# Fitting a nanobody to GH02741p1

A tyrosine on a loop of GH02741p1, a protein from Endopterygota, marked one end of the site studied here and lay against the framework of the starting nanobody. The site continued across helices bearing hydrophobic side chains, a glutamine and a lysine. All structures were predicted and all binding outcomes inferred from them; nothing was measured.

Target sequence: MSDTRKDPCKPNACRIQACLTKNHYQEDKCLDVLEAMRQCCLKWHKESLCCSGIDLEKTYLPDASKEKNATGKSNK

Starting nanobody: EVQLVESGGGLVQPGRSLTLSCAASGFISKFFLVGWYRQAPGKQRELVAAIIGGSTDYADSVKGRFTISRDNAKNSIYLQMNSLRPEDTALYYCAAFSLREVKQYWGQGTQVTVSS

Predicted structure:
Amino acid sequence: MSDTRKDPCKPNACRIQACLTKNHYQEDKCLDVLEAMRQCCLKWHKESLCCSGIDLEKTYLPDASKEKNATGKSNK
Amino acid sequence: EVQLVESGGGLVQPGRSLTLSCAASGFISKFFLVGWYRQAPGKQRELVAAIIGGSTDYADSVKGRFTISRDNAKNSIYLQMNSLRPEDTALYYCAAFSLREVKQYWGQGTQVTVSS
Repeated sequence: MSDTRKDPCKPNACRIQACLTKNHYQEDKCLDVLEAMRQCCLKWHKESLCCSGIDLEKTYLPDASKEKNATGKSNK
Repeated sequence: EVQLVESGGGLVQPGRSLTLSCAASGFISKFFLVGWYRQAPGKQRELVAAIIGGSTDYADSVKGRFTISRDNAKNSIYLQMNSLRPEDTALYYCAAFSLREVKQYWGQGTQVTVSS
């Protein structure tokens, strides 16, 4: 149960750290990897310690969501 | 808002040990990444050691010599540095990243100098 090597979201966590380093900790340049982390945590938050403290309901990407209203069928 | 304050730096001889401490003014248990970075003169800031979601990552140059730990009850992060080498000389920064706030926090740094 404490197998952190198999943490399903650890690779996404590492990408966030790498992106922040590459961009001199300008967080707004890393929103895509932050969103990928959130997507991983939507699946795995009960199993991944990397997902601690995340707000699963708040997307990191700016208003790319206009397309989700076009023809999308959202489930209830 | 979180403030991070480092301590424990100093001048030491090669082969000796030093423990760095970082006191946080907020709840560090809510941070996705907590860790230590360093910047030597003329070089870019680099990750030394981090705790990411319960696992630890180390720079290759410090593996087996440095150990990071966290005490959530004391809101503190520690770096045990053993077998220090002159190339470990740097300004060491405590850092924390909040996924919720999308914000990187830094301390002011503590100098570690390893020289004969």

Numbering is sequential along each chain and follows no antibody scheme. Initially, binder Tyr37, Gln104 and Trp106 gathered around that tyrosine, Tyr25, while binder Phe32, Phe97 and Leu99 covered hydrophobic surface. Each mutant was made from, and compared with, the best design so far, called the incumbent.

## 1. Phe97→Arg

Predicted affinity decreased sharply with Phe97→Arg in CDR3. The phenylalanine had rested against target Leu20, Glu27 and Leu34, whereas the mutant could not be placed reliably. Burying a charge beside the leucines probably cost more than pairing with Glu27 could repay.

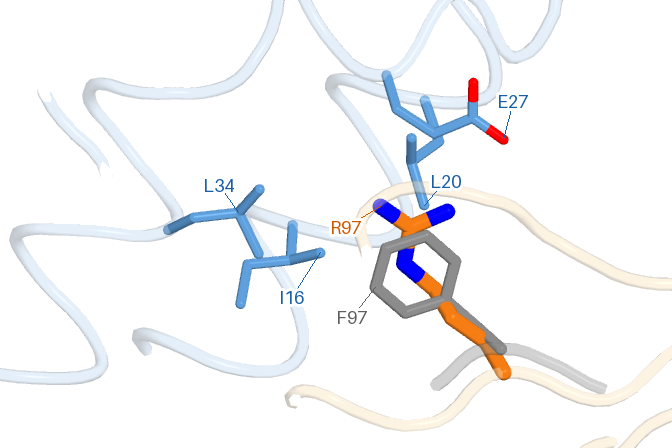
Phe97→Arg laid onto the earlier design's pose, with the old side chain gray, the new one orange, and target Ile16, Leu20, Glu27 and Leu34 blue. Throughout, dashed lines are the polar contacts of just the one model drawn; some don't hold up in repeat predictions, and the text doesn't count them.

## 2. Val102→Leu

Val102→Leu, also in CDR3, decreased predicted affinity. Valine had fitted against target Glu27 and Tyr60, but no dependable binding arrangement emerged for leucine. Both are hydrophobic, so leucine's extra length or different branching was the likelier problem.

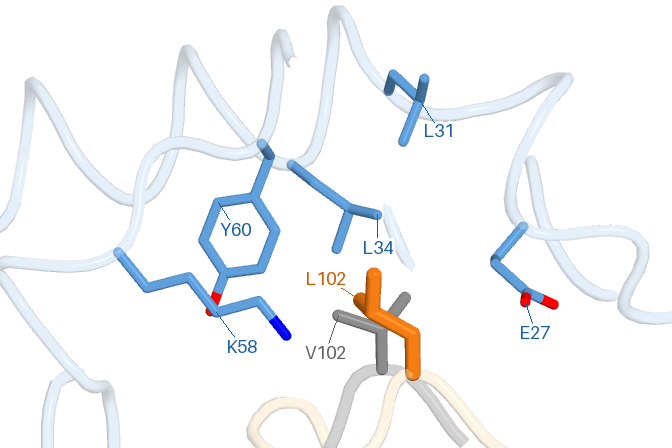
Val102→Leu among target Glu27, Leu31, Leu34, Lys58 and Tyr60.

## 3. Gly54→Ile, Ser55→Thr, Asp57→Asn

Together, the CDR2 replacements Gly54→Ile, Ser55→Thr and Asp57→Asn decreased predicted affinity. Ser55 had hydrogen-bonded to target Lys10, while Gly54 had grazed target Thr4 and Leu49, and Asp57 target Cys14. The mutant's placement was uncertain, and no single replacement could be blamed.

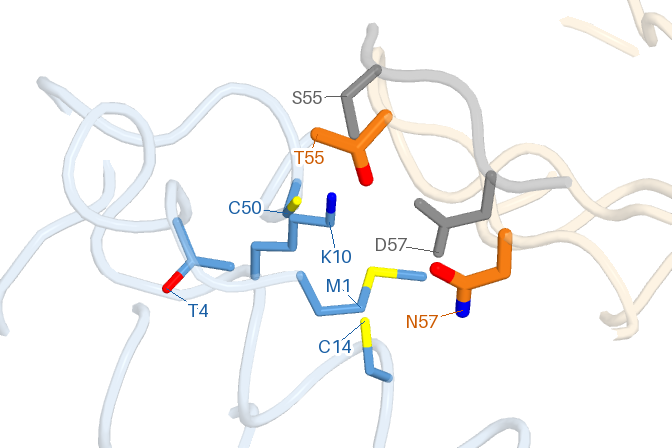
Ser55→Thr and Asp57→Asn with target Met1, Thr4, Lys10, Cys14 and Cys50.

## 4. Gln104→Met

With Gln104→Met in CDR3, predicted affinity increased, and the mutant became the incumbent. Like glutamine, methionine lay against target Tyr25 and made a backbone hydrogen bond to target Glu27. Its nonpolar thioether may have suited the aromatic ring better than an amide did. Elsewhere, target Gln17 lost its contact with binder Leu33 but gained one with Ile52 and a hydrogen bond to Asp57.

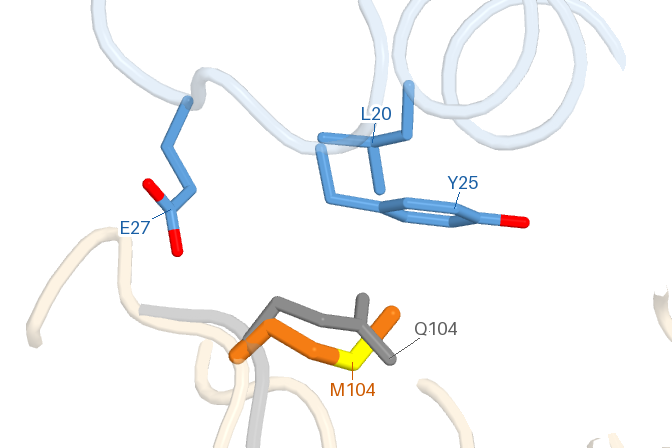
Gln104→Met beside target Leu20, Tyr25 and Glu27.

## 5. Gly54→Asp, Ser55→Pro, Arg100→Phe

Combining Gly54→Asp and Ser55→Pro in CDR2 with Arg100→Phe in CDR3 brought a large decrease in predicted affinity. Binder position 54 still only brushed target Leu49. Proline gave up serine's hydrogen bond to target Lys10, and binder Asp57 lost its bond to Gln17.

Arginine had hydrogen-bonded to the backbone of target Gly53 and formed a salt bridge with target Asp55. Phenylalanine kept neither, though it still touched Asp55 and gained a backbone hydrogen bond to target Lys58. The polar losses plausibly added up, but their shares could not be separated.

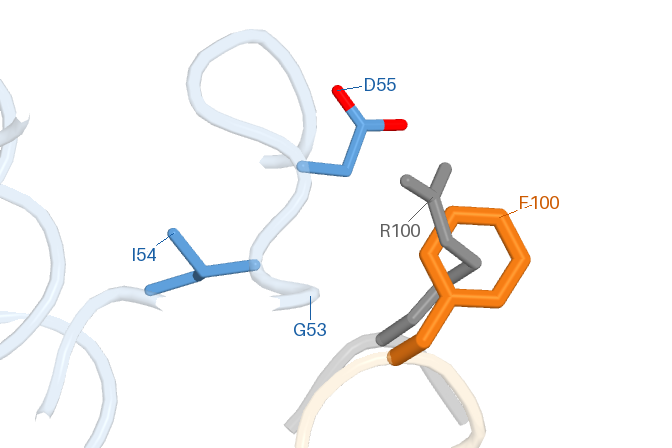
Arg100→Phe with target Gly53, Ile54 and Asp55.

## 6. Val102→Trp

Predicted affinity decreased steeply for Val102→Trp. In the incumbent, this CDR3 valine sat among target Glu27, Leu34 and Tyr60; with tryptophan, no convincing complex was found. Alongside the milder loss with leucine, this suggested a tight space that penalized added bulk.

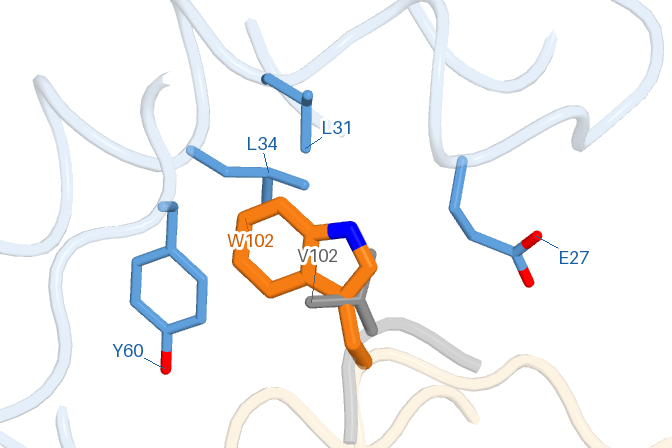
Val102→Trp among target Glu27, Leu31, Leu34 and Tyr60.

## 7. Lys30→Leu

Lys30→Leu in CDR1 left predicted affinity about the same and was not kept. Either side chain only skimmed target Ser52 and Gly53, so the charge probably mattered little at this edge of the interface.

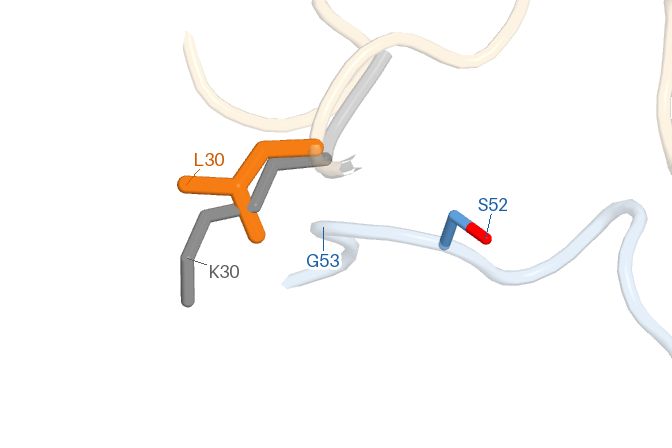
Lys30→Leu near target Ser52 and Gly53.

## 8. Ser29→Thr

The neighboring replacement Ser29→Thr made no appreciable difference to predicted affinity, and serine stayed. Both residues scarcely reached target Ser52, apparently leaving threonine's extra methyl group little to cover.

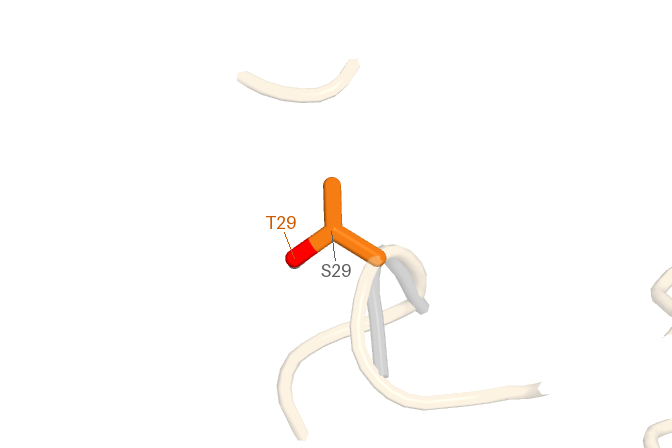
Ser29→Thr, with no target residue close enough to be drawn.

## 9. Arg100→Thr

Making Arg100→Thr in CDR3 decreased predicted affinity. Threonine preserved the hydrogen bond to the backbone of target Gly53, but lost both the packing and the salt bridge with target Asp55. Binder Leu33 regained contact with target Gln17. A long, positive side chain seemed to suit this acidic spot, consistent with the earlier mutant carrying Phe100.

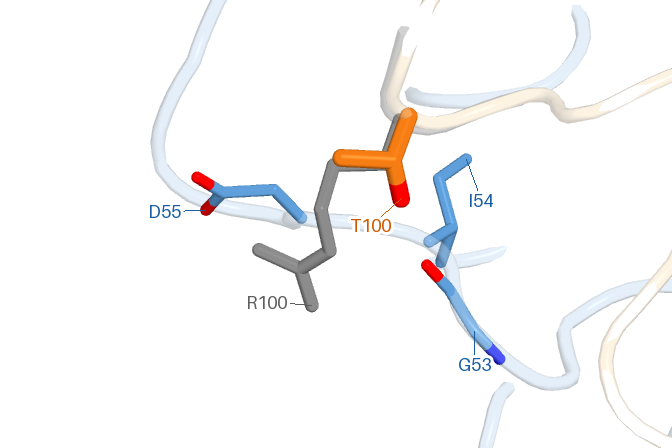
Arg100→Thr beside target Gly53, Ile54 and Asp55.

## 10. Ser55→Tyr

Predicted affinity held roughly steady with Ser55→Tyr in CDR2, so the incumbent remained. Tyrosine exchanged serine's hydrogen bond to target Lys10 for one to target Asp7, and lay across Asp7, Lys10 and Cys50. Binder Ile52 gained contact with target Ala13, but binder Asp57 lost its bond to Gln17, and Arg100 its packing against target Asp55. These gains and losses may have cancelled.

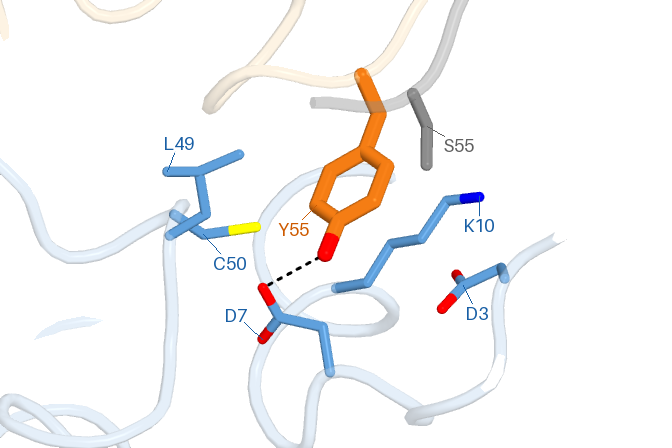
Ser55→Tyr with target Asp3, Asp7, Lys10, Leu49 and Cys50.

## 11. Phe32→Leu

Phe32→Leu in CDR1 increased predicted affinity and was carried forward. In the incumbent, phenylalanine had met target Ala13 and Ile16; leucine also reached Met37 and Cys50, as phenylalanine had in the starting design. The smaller, branched side chain may have settled more easily into this hydrophobic patch.

Other contacts shifted too. Binder Leu33 met target Gln17, Ile52 met target Lys10, and Asp57 traded its Gln17 hydrogen bond for a salt bridge with Lys10, while Phe97 lost touch with target Glu27. Some of the benefit could therefore have been indirect.

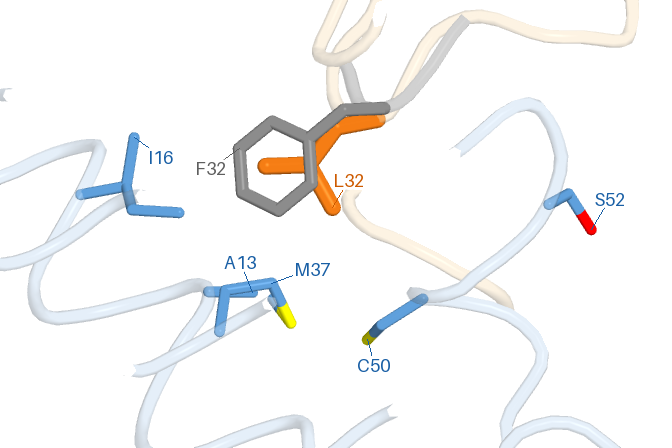
Phe32→Leu among target Ala13, Ile16, Met37, Cys50 and Ser52.

## 12. Leu33→Ile, Thr56→Pro, Asp57→Glu

Leu33→Ile in CDR1, joined by Thr56→Pro and Asp57→Glu in CDR2, increased predicted affinity, and all three entered the incumbent. Isoleucine kept the contact with target Gln17. Proline lightly touched target Lys10, where threonine had made no steady contact. Glutamate, a methylene longer than aspartate, retained the Lys10 salt bridge and added packing against Lys10 and target Cys14.

Binder Arg45 also came against target Tyr25, and Ile52 gained a backbone hydrogen bond to Lys10 and contact with target Ala13. Binder Arg100 lost its salt bridge with target Asp55, so that pairing appeared dispensable here. No replacement could be credited individually.

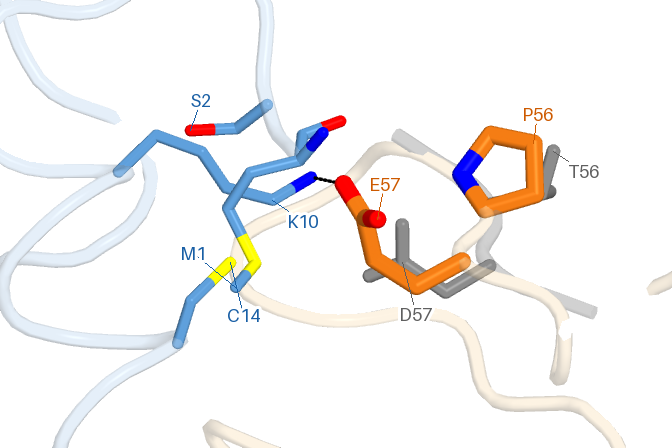
Asp57→Glu and Thr56→Pro with target Met1, Ser2, Lys10 and Cys14.

## 13. Gly53→Pro

Gly53→Pro in CDR2 greatly decreased predicted affinity. Glycine had hardly met target Asp7, Leu49 and Cys50, and proline made fuller contact with the latter two. However, binder Ile52 lost its backbone hydrogen bond to target Lys10, and Arg45 lost its backbone bond and packing with target Tyr25. Proline restricts the backbone and may have forced the loop into a less suitable shape.

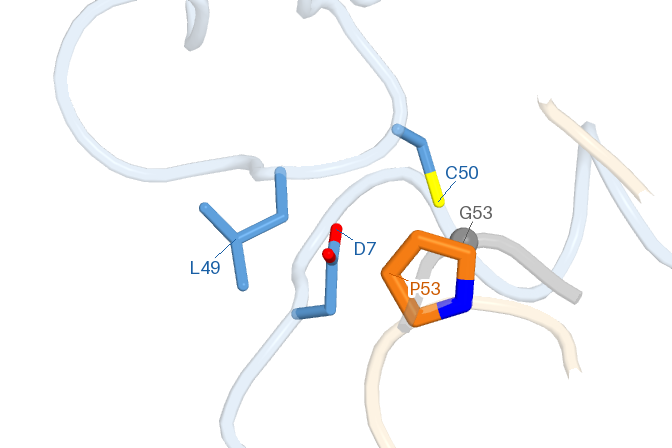
Gly53→Pro near target Asp7, Leu49 and Cys50.

## 14. Ile52→Leu, Gly54→Arg, Leu99→Phe

When Ile52→Leu and Gly54→Arg in CDR2 accompanied Leu99→Phe in CDR3, predicted affinity decreased markedly. Leu52 kept target Ala13 and Gln17 and added Cys14, but lost isoleucine's packing and backbone bond with Lys10. Arg54 leaned on target Leu49. Phe99 retained leucine's contacts with target Met37, Ile54 and Tyr60 and extended to Ile16, Leu34 and Arg38.

Binder Arg100 gained a backbone bond to target Lys58, yet those from binder Ser55 to Lys10 and Arg45 to Tyr25 vanished, as did binder Leu32's contact with Met37. The added bulk may have displaced established contacts, though the responsible replacement was not isolated.

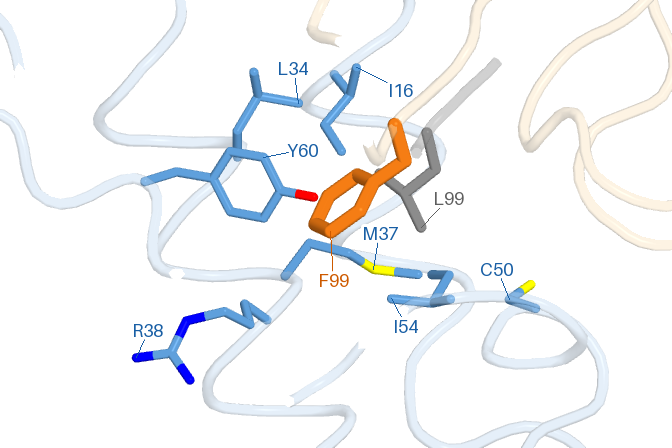
Leu99→Phe among target Ile16, Leu34, Met37, Arg38, Cys50, Ile54 and Tyr60.

## 15. Glu57→Lys

The CDR2 charge reversal Glu57→Lys decreased predicted affinity. Glutamate's salt bridge with target Lys10 and its packing there and at Cys14 gave way to a faint touch on Gln17. Backbone bonds from binder Ile52 to Lys10 and Arg45 to Tyr25 also disappeared, along with binder Leu47's contact with Gln17. Repulsion between the lysines was a reasonable explanation.

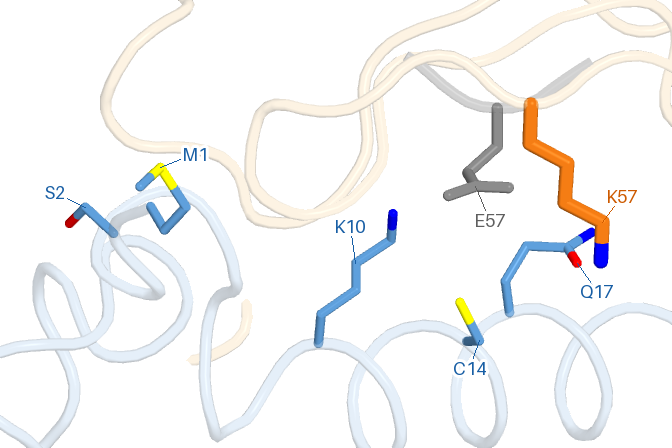
Glu57→Lys with target Met1, Ser2, Lys10, Cys14 and Gln17.

## 16. Ile33→Tyr

For Ile33→Tyr in CDR1, the decrease in predicted affinity was large. Tyrosine kept the contact with target Gln17 and reached Leu20, but binder Tyr37 lost its hydrogen bond to Gln17, and Arg45 its backbone bond and packing with target Tyr25. Where leucine and isoleucine had both fitted, the ring may have wedged the framework away.

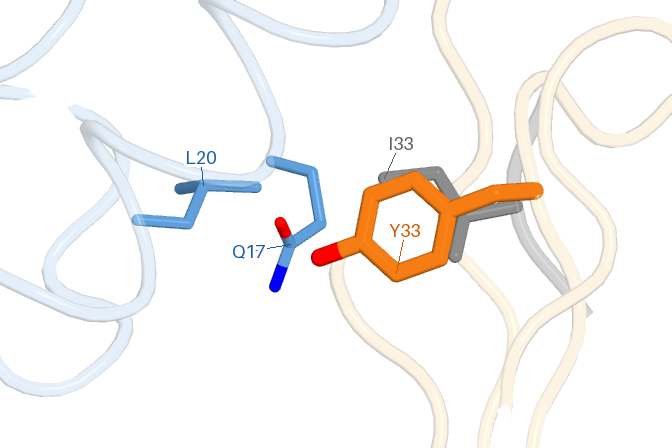
Ile33→Tyr beside target Gln17 and Leu20.

## The resulting design

The best design was mutant 12, carrying Phe32→Leu, Leu33→Ile, Thr56→Pro, Asp57→Glu and Gln104→Met. Its predicted affinity was far above that of the starting nanobody, and its interface was modelled with confidence.

Final sequence: EVQLVESGGGLVQPGRSLTLSCAASGFISKFLIVGWYRQAPGKQRELVAAIIGGSPEYADSVKGRFTISRDNAKNSIYLQMNSLRPEDTALYYCAAFSLREVKMYWGQGTQVTVSS

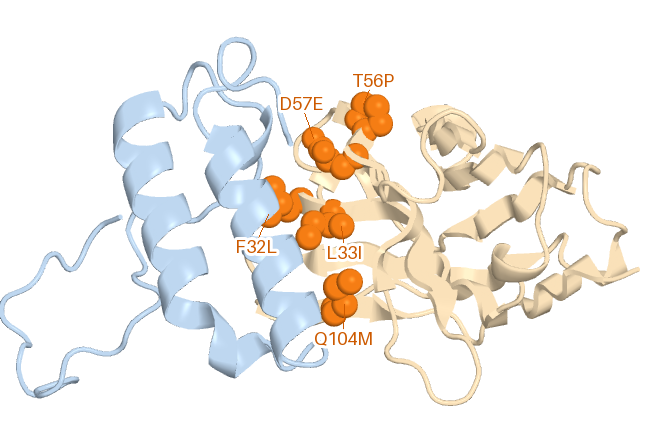
The final complex, with the target pale blue, the binder pale orange and side chains that differ from the start as orange spheres.

## What this target wants

The predictions favored hydrophobic side chains of well-matched size. Binder Leu32 covered target Ala13, Ile16, Met37 and Cys50; Phe97 covered Ile16, Leu20 and Leu34; Leu99 met Met37 and Ile54; and compact Val102 fitted against Leu34 and Tyr60. At target Tyr25, methionine was preferred to glutamine at binder position 104, alongside framework Tyr37, Arg45 and Trp106. Beside target Gln17, an aliphatic residue at position 33 was favored, with Tyr37 supplying a hydrogen bond.

Around target Lys10, the predictions favored an acidic residue at binder position 57, supported by Ile52 and Ser55, although tyrosine served about equally at 55. Arginine was the best residue tried at binder position 100, near target Gly53 and Asp55. The replacements tried at peripheral positions 29 and 30 mattered little.

The predictions argued against arginine at binder position 97, lysine at 57, proline at 53, tyrosine at 33 and added bulk at 102. Extra local contact did not pay when hydrogen bonds to target Lys10, Gln17 or Tyr25 were lost to bulkier or more rigid residues.